The target is a bacteriophage CI repressor helix-turn-helix domain protein from Kordia.

Target sequence: MNDRFKIAIKNSDLSTQKVAESIGLKANTLRKALLRNSLNDGYLILIEQNCGISRKWLKDGVKPIFVDSKENIIKRLIEQNTLEALDKFEKEKIIAYILLKEAEFLKIPAFQSLIDKIKVSAKISDIINRK

Starting antibody Fv, with heavy chain (HC) and light chain (LC) each numbered sequentially: VH: EVQLVESGGGLIQPGGSLRLSCVVSGFTFSSSIMSWIRQAPGKGLEWVSVIHSIGVAFYADSVKGRFTISRDSSQNTLYLQMNSLRAEDTAVYYCARLNLKLDAWGQGTLVTVSS VL: DIQMTQSPSPLSASVGDRVTITCQASQDIEDDLNWYQQKPGKAPKLLIHDADKLYAGVPSRFSGSGSGTDFTFTISSLQPEDIATYYCQQRDLPIITFGGGTKVEIK

Here is the predicted structure of the unmutated complex.
Amino acid sequence: MNDRFKIAIKNSDLSTQKVAESIGLKANTLRKALLRNSLNDGYLILIEQNCGISRKWLKDGVKPIFVDSKENIIKRLIEQNTLEALDKFEKEKIIAYILLKEAEFLKIPAFQSLIDKIKVSAKISDIINRK
Amino acid sequence: EVQLVESGGGLIQPGGSLRLSCVVSGFTFSSSIMSWIRQAPGKGLEWVSVIHSIGVAFYADSVKGRFTISRDSSQNTLYLQMNSLRAEDTAVYYCARLNLKLDAWGQGTLVTVSS
Amino acid sequence: DIQMTQSPSPLSASVGDRVTITCQASQDIEDDLNWYQQKPGKAPKLLIHDADKLYAGVPSRFSGSGSGTDFTFTISSLQPEDIATYYCQQRDLPIITFGGGTKVEIK
């Protein structure tokens, strides 16, 4: 199990520390469980759900190594941590920051998609309300 | 300030069921790892169960199949459903936050299982 | 399963004494050991984590040491408010295991 875990983190931007933190463990605790091949199936599920490393890969060596693309795994971890941090800020302050950085945000494709979605929704609502 | 408040304890006959609640405040419950620990009268601490934020749960062998830990993040409440209760389940039940260590504890609620 | 053996129990000492409690794990747990204080009728309270790290707000007379299988908890100068039962605790995934406890009493 440990060698398969090392292969997974070498082929990703993950670290043993980041994986351990995502599942509520110390890095050394995770390392010991991996070396002893004693990692409980519940923790394999937690690793798969939070980090995208296949539990079949860890347990049995069955490919693919990742249940999601490397990019999607990293994106999910970033979004989770960011959402928790942003939830601590007043929404008005978040909006003010976006307005101050408008030109930078408009260059982000995901932000453009949100703008387009809002425009479509507003146009549909306007058509419905006139009729 | 972190607060954990257990409730739902009481006297129950063997074979009965009881649901404990733990209402939390002062920290982000939705991302927390939560645990139940019990202490029989005059005895030591015994871990009962733990639940992760995404609902993956683990149980002590002594309660597996009889107890169910659950959480409701909209109400900041941790639950312990206890079924098929036995005399040896008599204890004070504590809820606690697991942040690599049990760093916050409630005051406990007493469950007495007796004929 | 990892067994935790805690000694002595009980322990009687005078105010001002150096008090030492030991905890022994049946397997190497490195530094994955925590110490808790429980006063009569109260919930447990974390004192020491990761064998030797003092939790925030805990008085400096409390300390921990050890690694592997043998761990020591020390009160450098026993105070009257330190009358309590002390527990060591480790985590053997997914299981959390406590020692049997050491009740500290004043002579």

Every structure and effect on binding here is a computational prediction, not a measurement.

## Variant 1: LC Q27Y

Problem: Is LC Q27Y predicted to leave binding unchanged?

Solution: Yes, essentially unchanged. In CDR-L1, Q27 only grazes target R36, and tyrosine finds no lasting partner, so probably little is at stake in this pose. A salt bridge appears between LC E30 and target K32 without evident benefit. The starting sequence remains the working design.

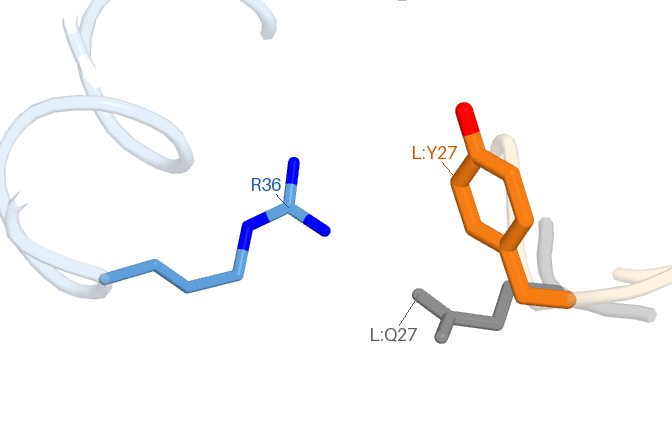
LC Q27Y near target R36, with the old side chain gray, the new one orange and target residues blue, as in all close-ups. These views use one predicted model apiece and draw its polar contacts as dashes; the text counts only contacts that most of the models share.

## Variant 2: LC L93N

Problem: Does LC L93N make the antibody stick better in the model?

Solution: Yes, predicted binding improves. This CDR-L3 leucine lies against target L25, T29 and Y43, and the polar asparagine keeps L25 and Y43. Elsewhere, HC F58 leaves target N40, and LC D31 loses its salt bridge to target K26. These losses do not explain the gain. L93N enters the working design.

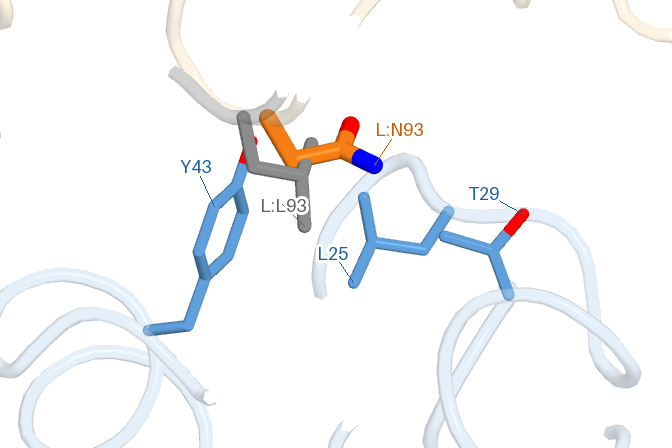
LC L93N with target L25, T29 and Y43, the old binder overlaid on the new pose.

## Variant 3: LC P94N

Problem: Would LC P94N be worth keeping for binding?

Solution: No, predicted binding declines sharply. In CDR-L3, P94 rests against target N40 and Y43. With asparagine, the complex cannot be modelled reliably, so there are no new contacts to interpret. Asparagine may fail to make up for the lost proline packing in this setting. P94 stays.

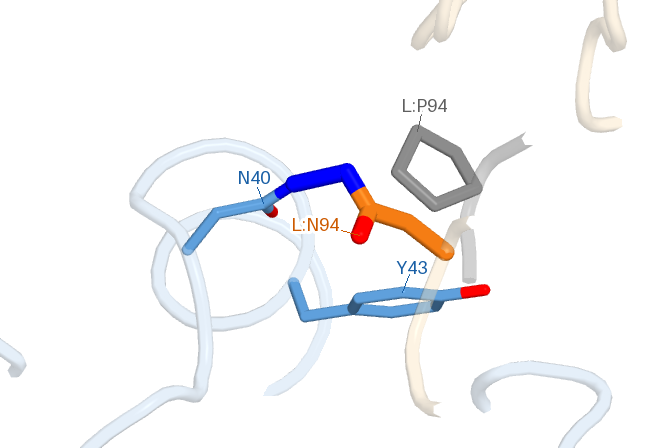
LC P94N with target N40 and Y43.

## Variant 4: LC D32H

Problem: Is LC D32H predicted to be beneficial, detrimental or neutral?

Solution: Strongly detrimental. D32 in CDR-L1 forms a salt bridge with target K26, and the histidine variant has no dependable pose. Histidine is bulkier and lacks the negative charge, so it may sit poorly beside the lysine, though size and charge cannot be separated here. The working design keeps D32.

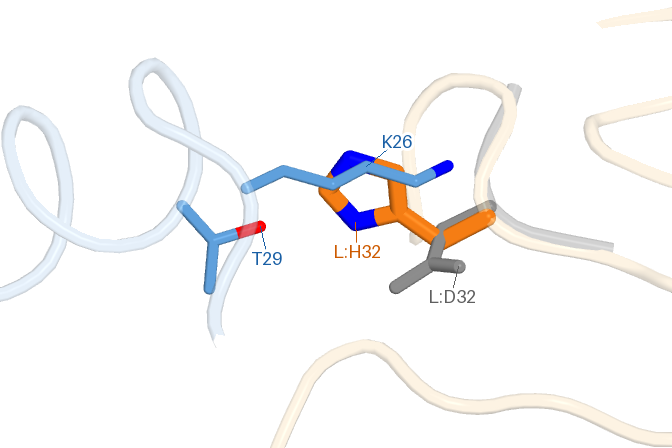
LC D32H with target K26 and T29, the variant overlaid on the earlier pose.

## Variant 5: HC A57Y

Problem: What does HC A57Y do to the predicted strength of the complex?

Solution: It weakens it greatly. A57 in CDR-H2 has no consistent target contact, yet tyrosine leaves the binding pose uncertain. Lost contacts cannot explain this. Perhaps the large ring disturbs its neighbours HC V56 and F58, which both touch the target. The mutation is dropped.

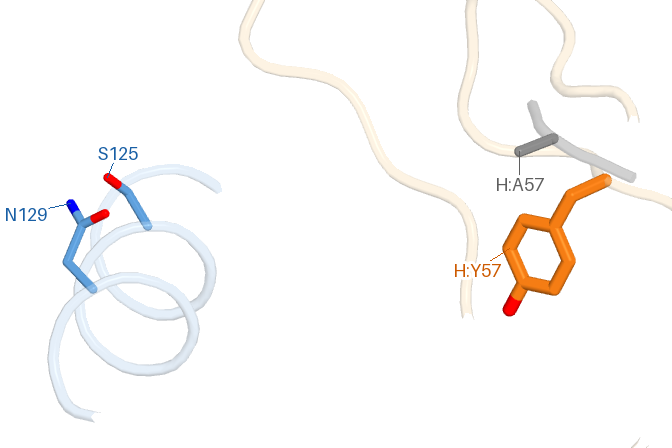
HC A57Y with target S125 and N129.

## Variant 6: LC P94Y

Problem: Does LC P94Y leave modelled binding where it is?

Solution: No, it falls steeply. Proline's contact with target N40 and Y43 is given up, and no trustworthy arrangement emerges. An aromatic ring could in principle stack with Y43, but tyrosine may be too large for this spot. The working design is unchanged.

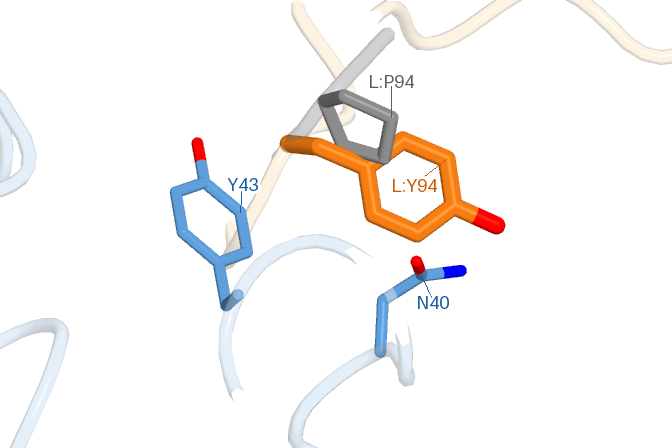
LC P94Y with target N40 and Y43.

## Variant 7: LC E30F and R91Q

Problem: Are LC E30F and R91Q together expected to tighten binding?

Solution: Yes, by a large margin. In CDR-L1, E30 packs and pairs with target K32, whereas F30 lies against target N28. In CDR-L3, Q91 preserves arginine's hydrogen bonds to the target G24 backbone and Y43, without the positive charge.

Packing also spreads: HC V56 reaches target I45, HC F58 regains N40, and HC L100 adds G24, although LC D32 loses its salt bridge to K26. The whole antibody may be seating better, but this variant cannot apportion the credit. Both mutations are carried forward.

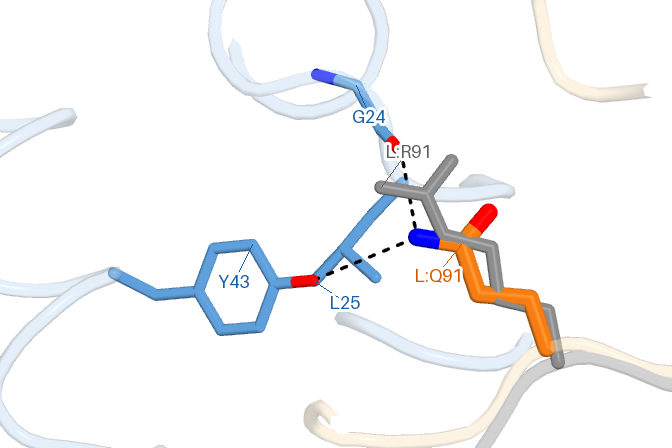
LC R91Q with target G24, L25 and Y43, the old binder overlaid on the new pose.

## Variant 8: HC F58Y and L100S

Problem: If HC F58Y and L100S were adopted, would predicted binding profit?

Solution: No, it drops substantially. F58 in CDR-H2 covers target N40, G42, Y43 and L46, while L100 in CDR-H3 rests on the target's G24, L25 and K26 loop. The variant yields no credible pose. Tyrosine adds a hydroxyl that may be hard to bury, and serine removes hydrophobic bulk. Either could be responsible, and neither is kept.

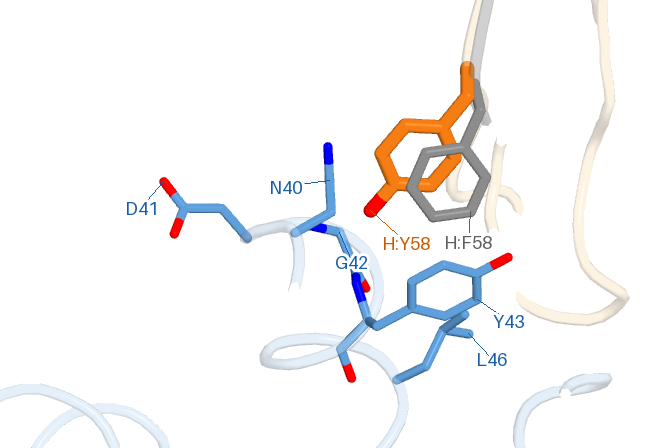
HC F58Y with target N40, D41, G42, Y43 and L46, the variant overlaid on the earlier pose.

## Variant 9: LC D92E and N93M

Problem: Which label fits the predicted effect of LC D92E with N93M: beneficial, detrimental or neutral?

Solution: Detrimental, and severely so. In CDR-L3, D92 only brushes target L25, T29, K32 and Y43. In the current working design, however, N93 hydrogen-bonds to the backbone of target S38 and N40 and touches L39. The variant cannot be placed with confidence. Methionine's side chain cannot replace those bonds, a plausible cause, though the longer glutamate may contribute. Both are discarded.

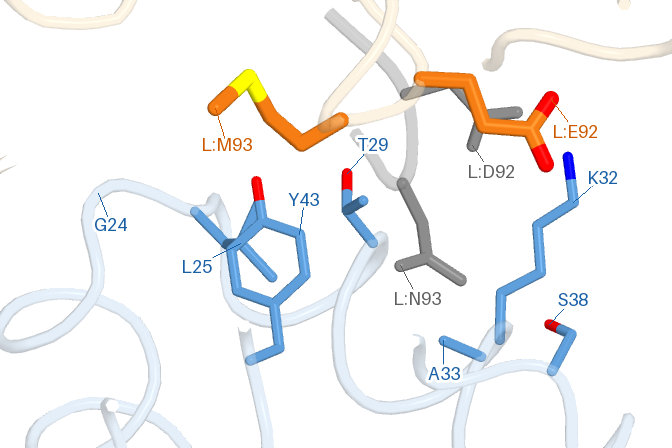
LC N93M and D92E with target G24, L25, T29, K32, A33, S38 and Y43.

## Variant 10: HC I54S

Problem: How does HC I54S affect the strength of the modelled complex?

Solution: It strengthens it. Isoleucine in CDR-H2 leans on L46 and Q49 of a target helix. Serine gives up that packing and hydrogen-bonds to Q49. A small hydroxyl probably suits the glutamine amide better, while other HC residues still cover L46. I54S joins the working design.

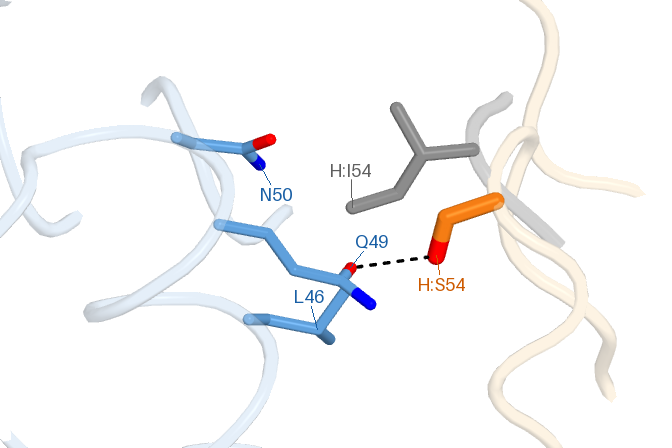
HC I54S with target L46, Q49 and N50.

## Variant 11: LC Q91D

Problem: Is binding expected to stay the same with LC Q91D?

Solution: No, it goes down a long way. Q91 hydrogen-bonds to the target G24 backbone and Y43, while aspartate holds no stable contact. It is shorter and cannot donate a hydrogen bond, which may explain the loss. LC N93 also loses target A33, L39 and its bond to the S38 backbone. Its new contact with Y43 and a restored salt bridge from LC D32 to target K26 do not compensate. Q91 stays.

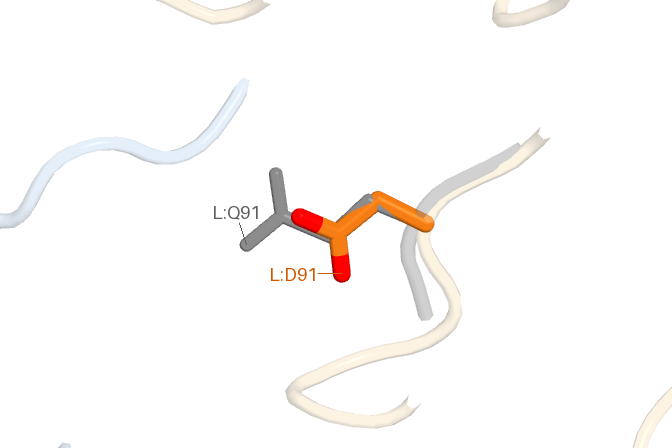
LC Q91D, the old binder overlaid on the new pose, with no target residue near enough to draw.

## Variant 12: LC F30G

Problem: Does LC F30G give a better predicted grip on the target?

Solution: No, predicted binding worsens. Phenylalanine packs against target N28, which glycine scarcely reaches. The ring's surface therefore seems useful, although glycine may also loosen CDR-L1. The working design retains F30.

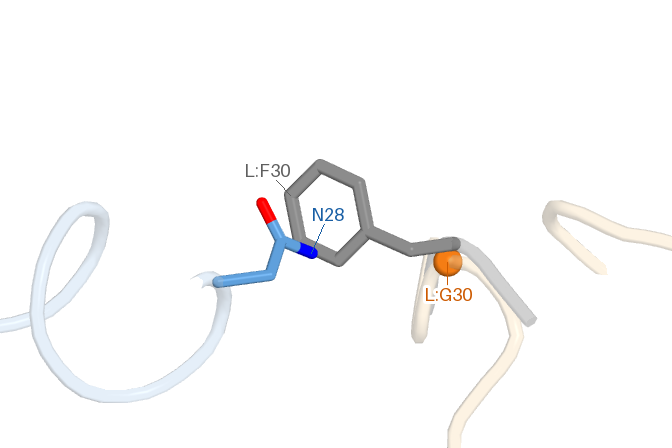
LC F30G with target N28.

## Variant 13: LC Q91R

Problem: Would LC Q91R, which restores the starting residue, be worth adopting?

Solution: No, computed binding declines. Arginine keeps the hydrogen bonds to target G24 and Y43. LC F30 even gains contact with target K32, and salt bridges link LC D31 to target K26 and LC D92 to K32. The contacts do not account for the decline; arginine's bulk or charge may be unwelcome near a lysine-rich surface. This reversion suggests that R91Q contributes to the gain in variant 7, and Q91 is kept.

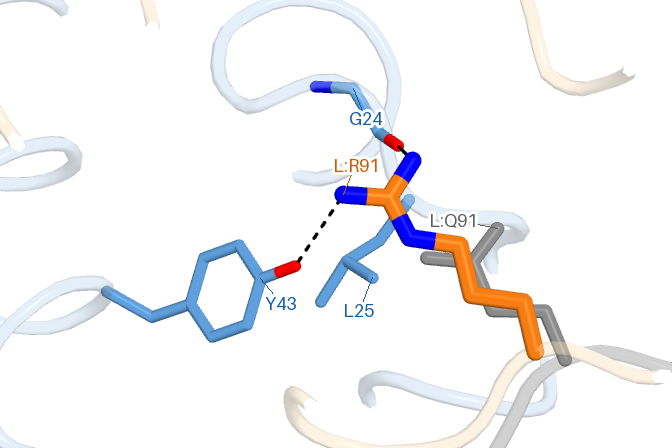
LC Q91R with target G24, L25 and Y43.

## Variant 14: LC N93L

Problem: Do the predictions make the reversion LC N93L beneficial, detrimental or neutral?

Solution: Heavily detrimental. Asparagine touches target A33 and L39 and bonds to the S38 and N40 backbone, whereas leucine returns to L25, T29 and Y43. LC Q91 loses its hydrogen bonds and LC P94 leaves target N40, although LC D32 again pairs with K26. The asparagine amide appears to position CDR-L3 as a whole, consistent with variants 2 and 9. N93 remains.

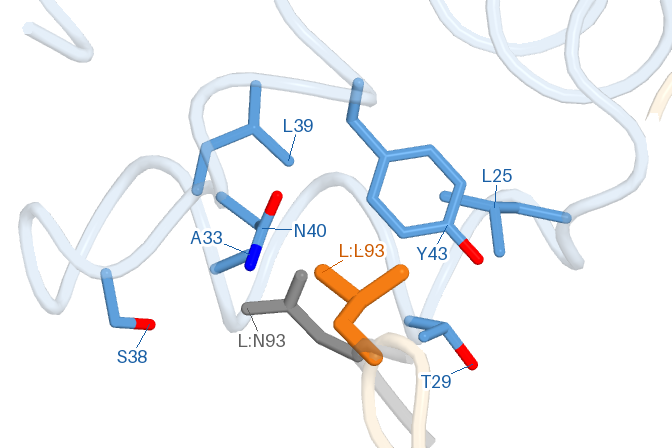
LC N93L with target L25, T29, A33, S38, L39, N40 and Y43.

## Variant 15: LC Q27W and D92F

Problem: What do LC Q27W and D92F do to predicted binding strength?

Solution: They weaken it considerably. Q27 now hydrogen-bonds to target K32 and R36, while tryptophan finds no persistent contact. D92 has only glancing contacts, whereas F92 packs against target T29 and bonds to Y43 through its own backbone.

The pose shifts. HC S54 trades target Q49 for N50, HC V56 exchanges G42 for Q49, HC F58 loses N40, and LC D28 pairs with R36. The added bulk may push the antibody into a poorer fit, but neither mutation can be singled out. Both are rejected.

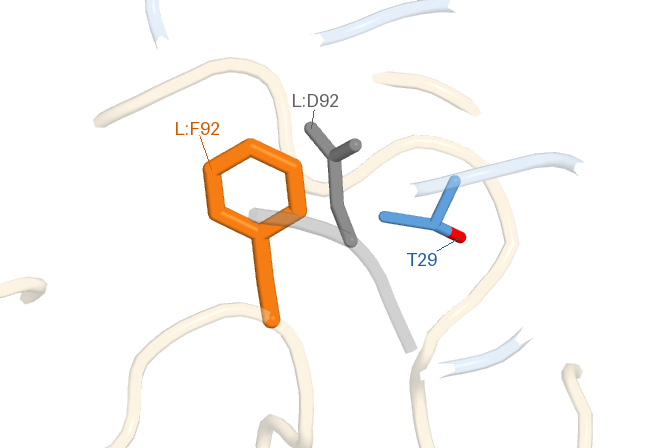
LC D92F with target T29.

## Variant 16: LC P94D

Problem: Does LC P94D leave predicted binding unchanged?

Solution: No, it goes up. Proline lies against target N40 and Y43. Aspartate releases Y43 but stays against N40 and adds a hydrogen bond to it. LC D92 gains a salt bridge with target K32, while LC Q91 loses its G24 bond and LC N93 leaves A33.

A compact carboxylate plausibly complements the N40 amide. The similarly sized asparagine fares poorly in variant 3, but in an earlier working design, so either charge or context could make the difference. P94D is kept.

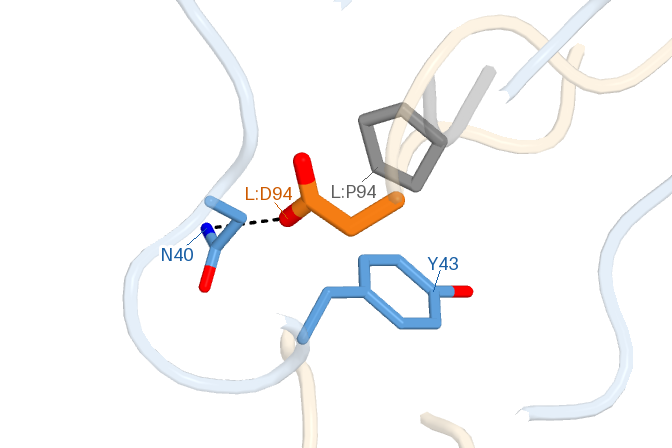
LC P94D with target N40 and Y43.

## What the predictions favor

The best design carries HC I54S and LC E30F, R91Q, L93N and P94D. It is predicted to bind far better than the start, with a confidently modelled interface.

Final sequence: VH: EVQLVESGGGLIQPGGSLRLSCVVSGFTFSSSIMSWIRQAPGKGLEWVSVIHSSGVAFYADSVKGRFTISRDSSQNTLYLQMNSLRAEDTAVYYCARLNLKLDAWGQGTLVTVSS VL: DIQMTQSPSPLSASVGDRVTITCQASQDIFDDLNWYQQKPGKAPKLLIHDADKLYAGVPSRFSGSGSGTDFTFTISSLQPEDIATYYCQQQDNDIITFGGGTKVEIK

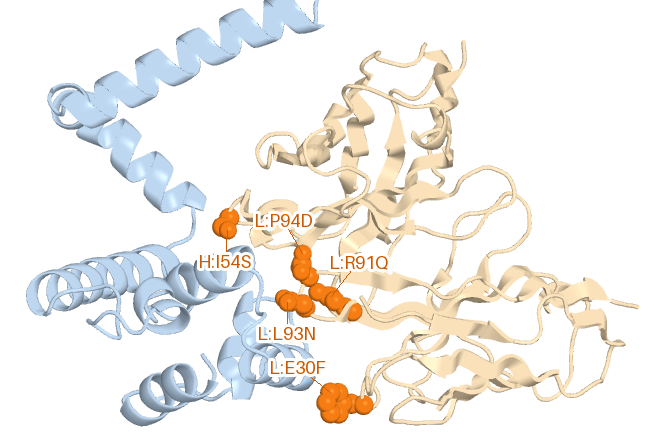
The final complex, with the target pale blue, the binder pale orange and side chains that differ from the start as orange spheres.

On the HC, the predictions favor hydrophobic and aromatic cover. H52, V56 and F58 share the target helix spanning G42 to L46, and L100 rests on the G24 to K26 loop. Beside target Q49, a small hydrogen-bonding serine is preferred to isoleucine at HC 54.

In CDR-L3, they favor precisely sized polar side chains: glutamine at LC 91 for target Y43, asparagine at 93 for the S38 and N40 backbone, and aspartate at 94 for N40. Around these, LC F30 covers target N28, LC Q27 bonds to K32 and R36, LC D32 and D50 pair with K26, and LC D92 pairs with K32.

They disfavor leucine at LC 93, aspartate or arginine at LC 91, glycine at LC 30, and histidine at LC 32. In the backgrounds tried, they also disfavor tyrosine at HC 57 and tyrosine or asparagine at LC 94. The paired mutations at HC 58 and 100, LC 92 and 93, and LC 27 and 92 are best avoided as combinations. Extra salt bridges alone do not signal better predicted binding, and this target appears to reward a well-seated polar CDR-L3 alongside intact HC packing.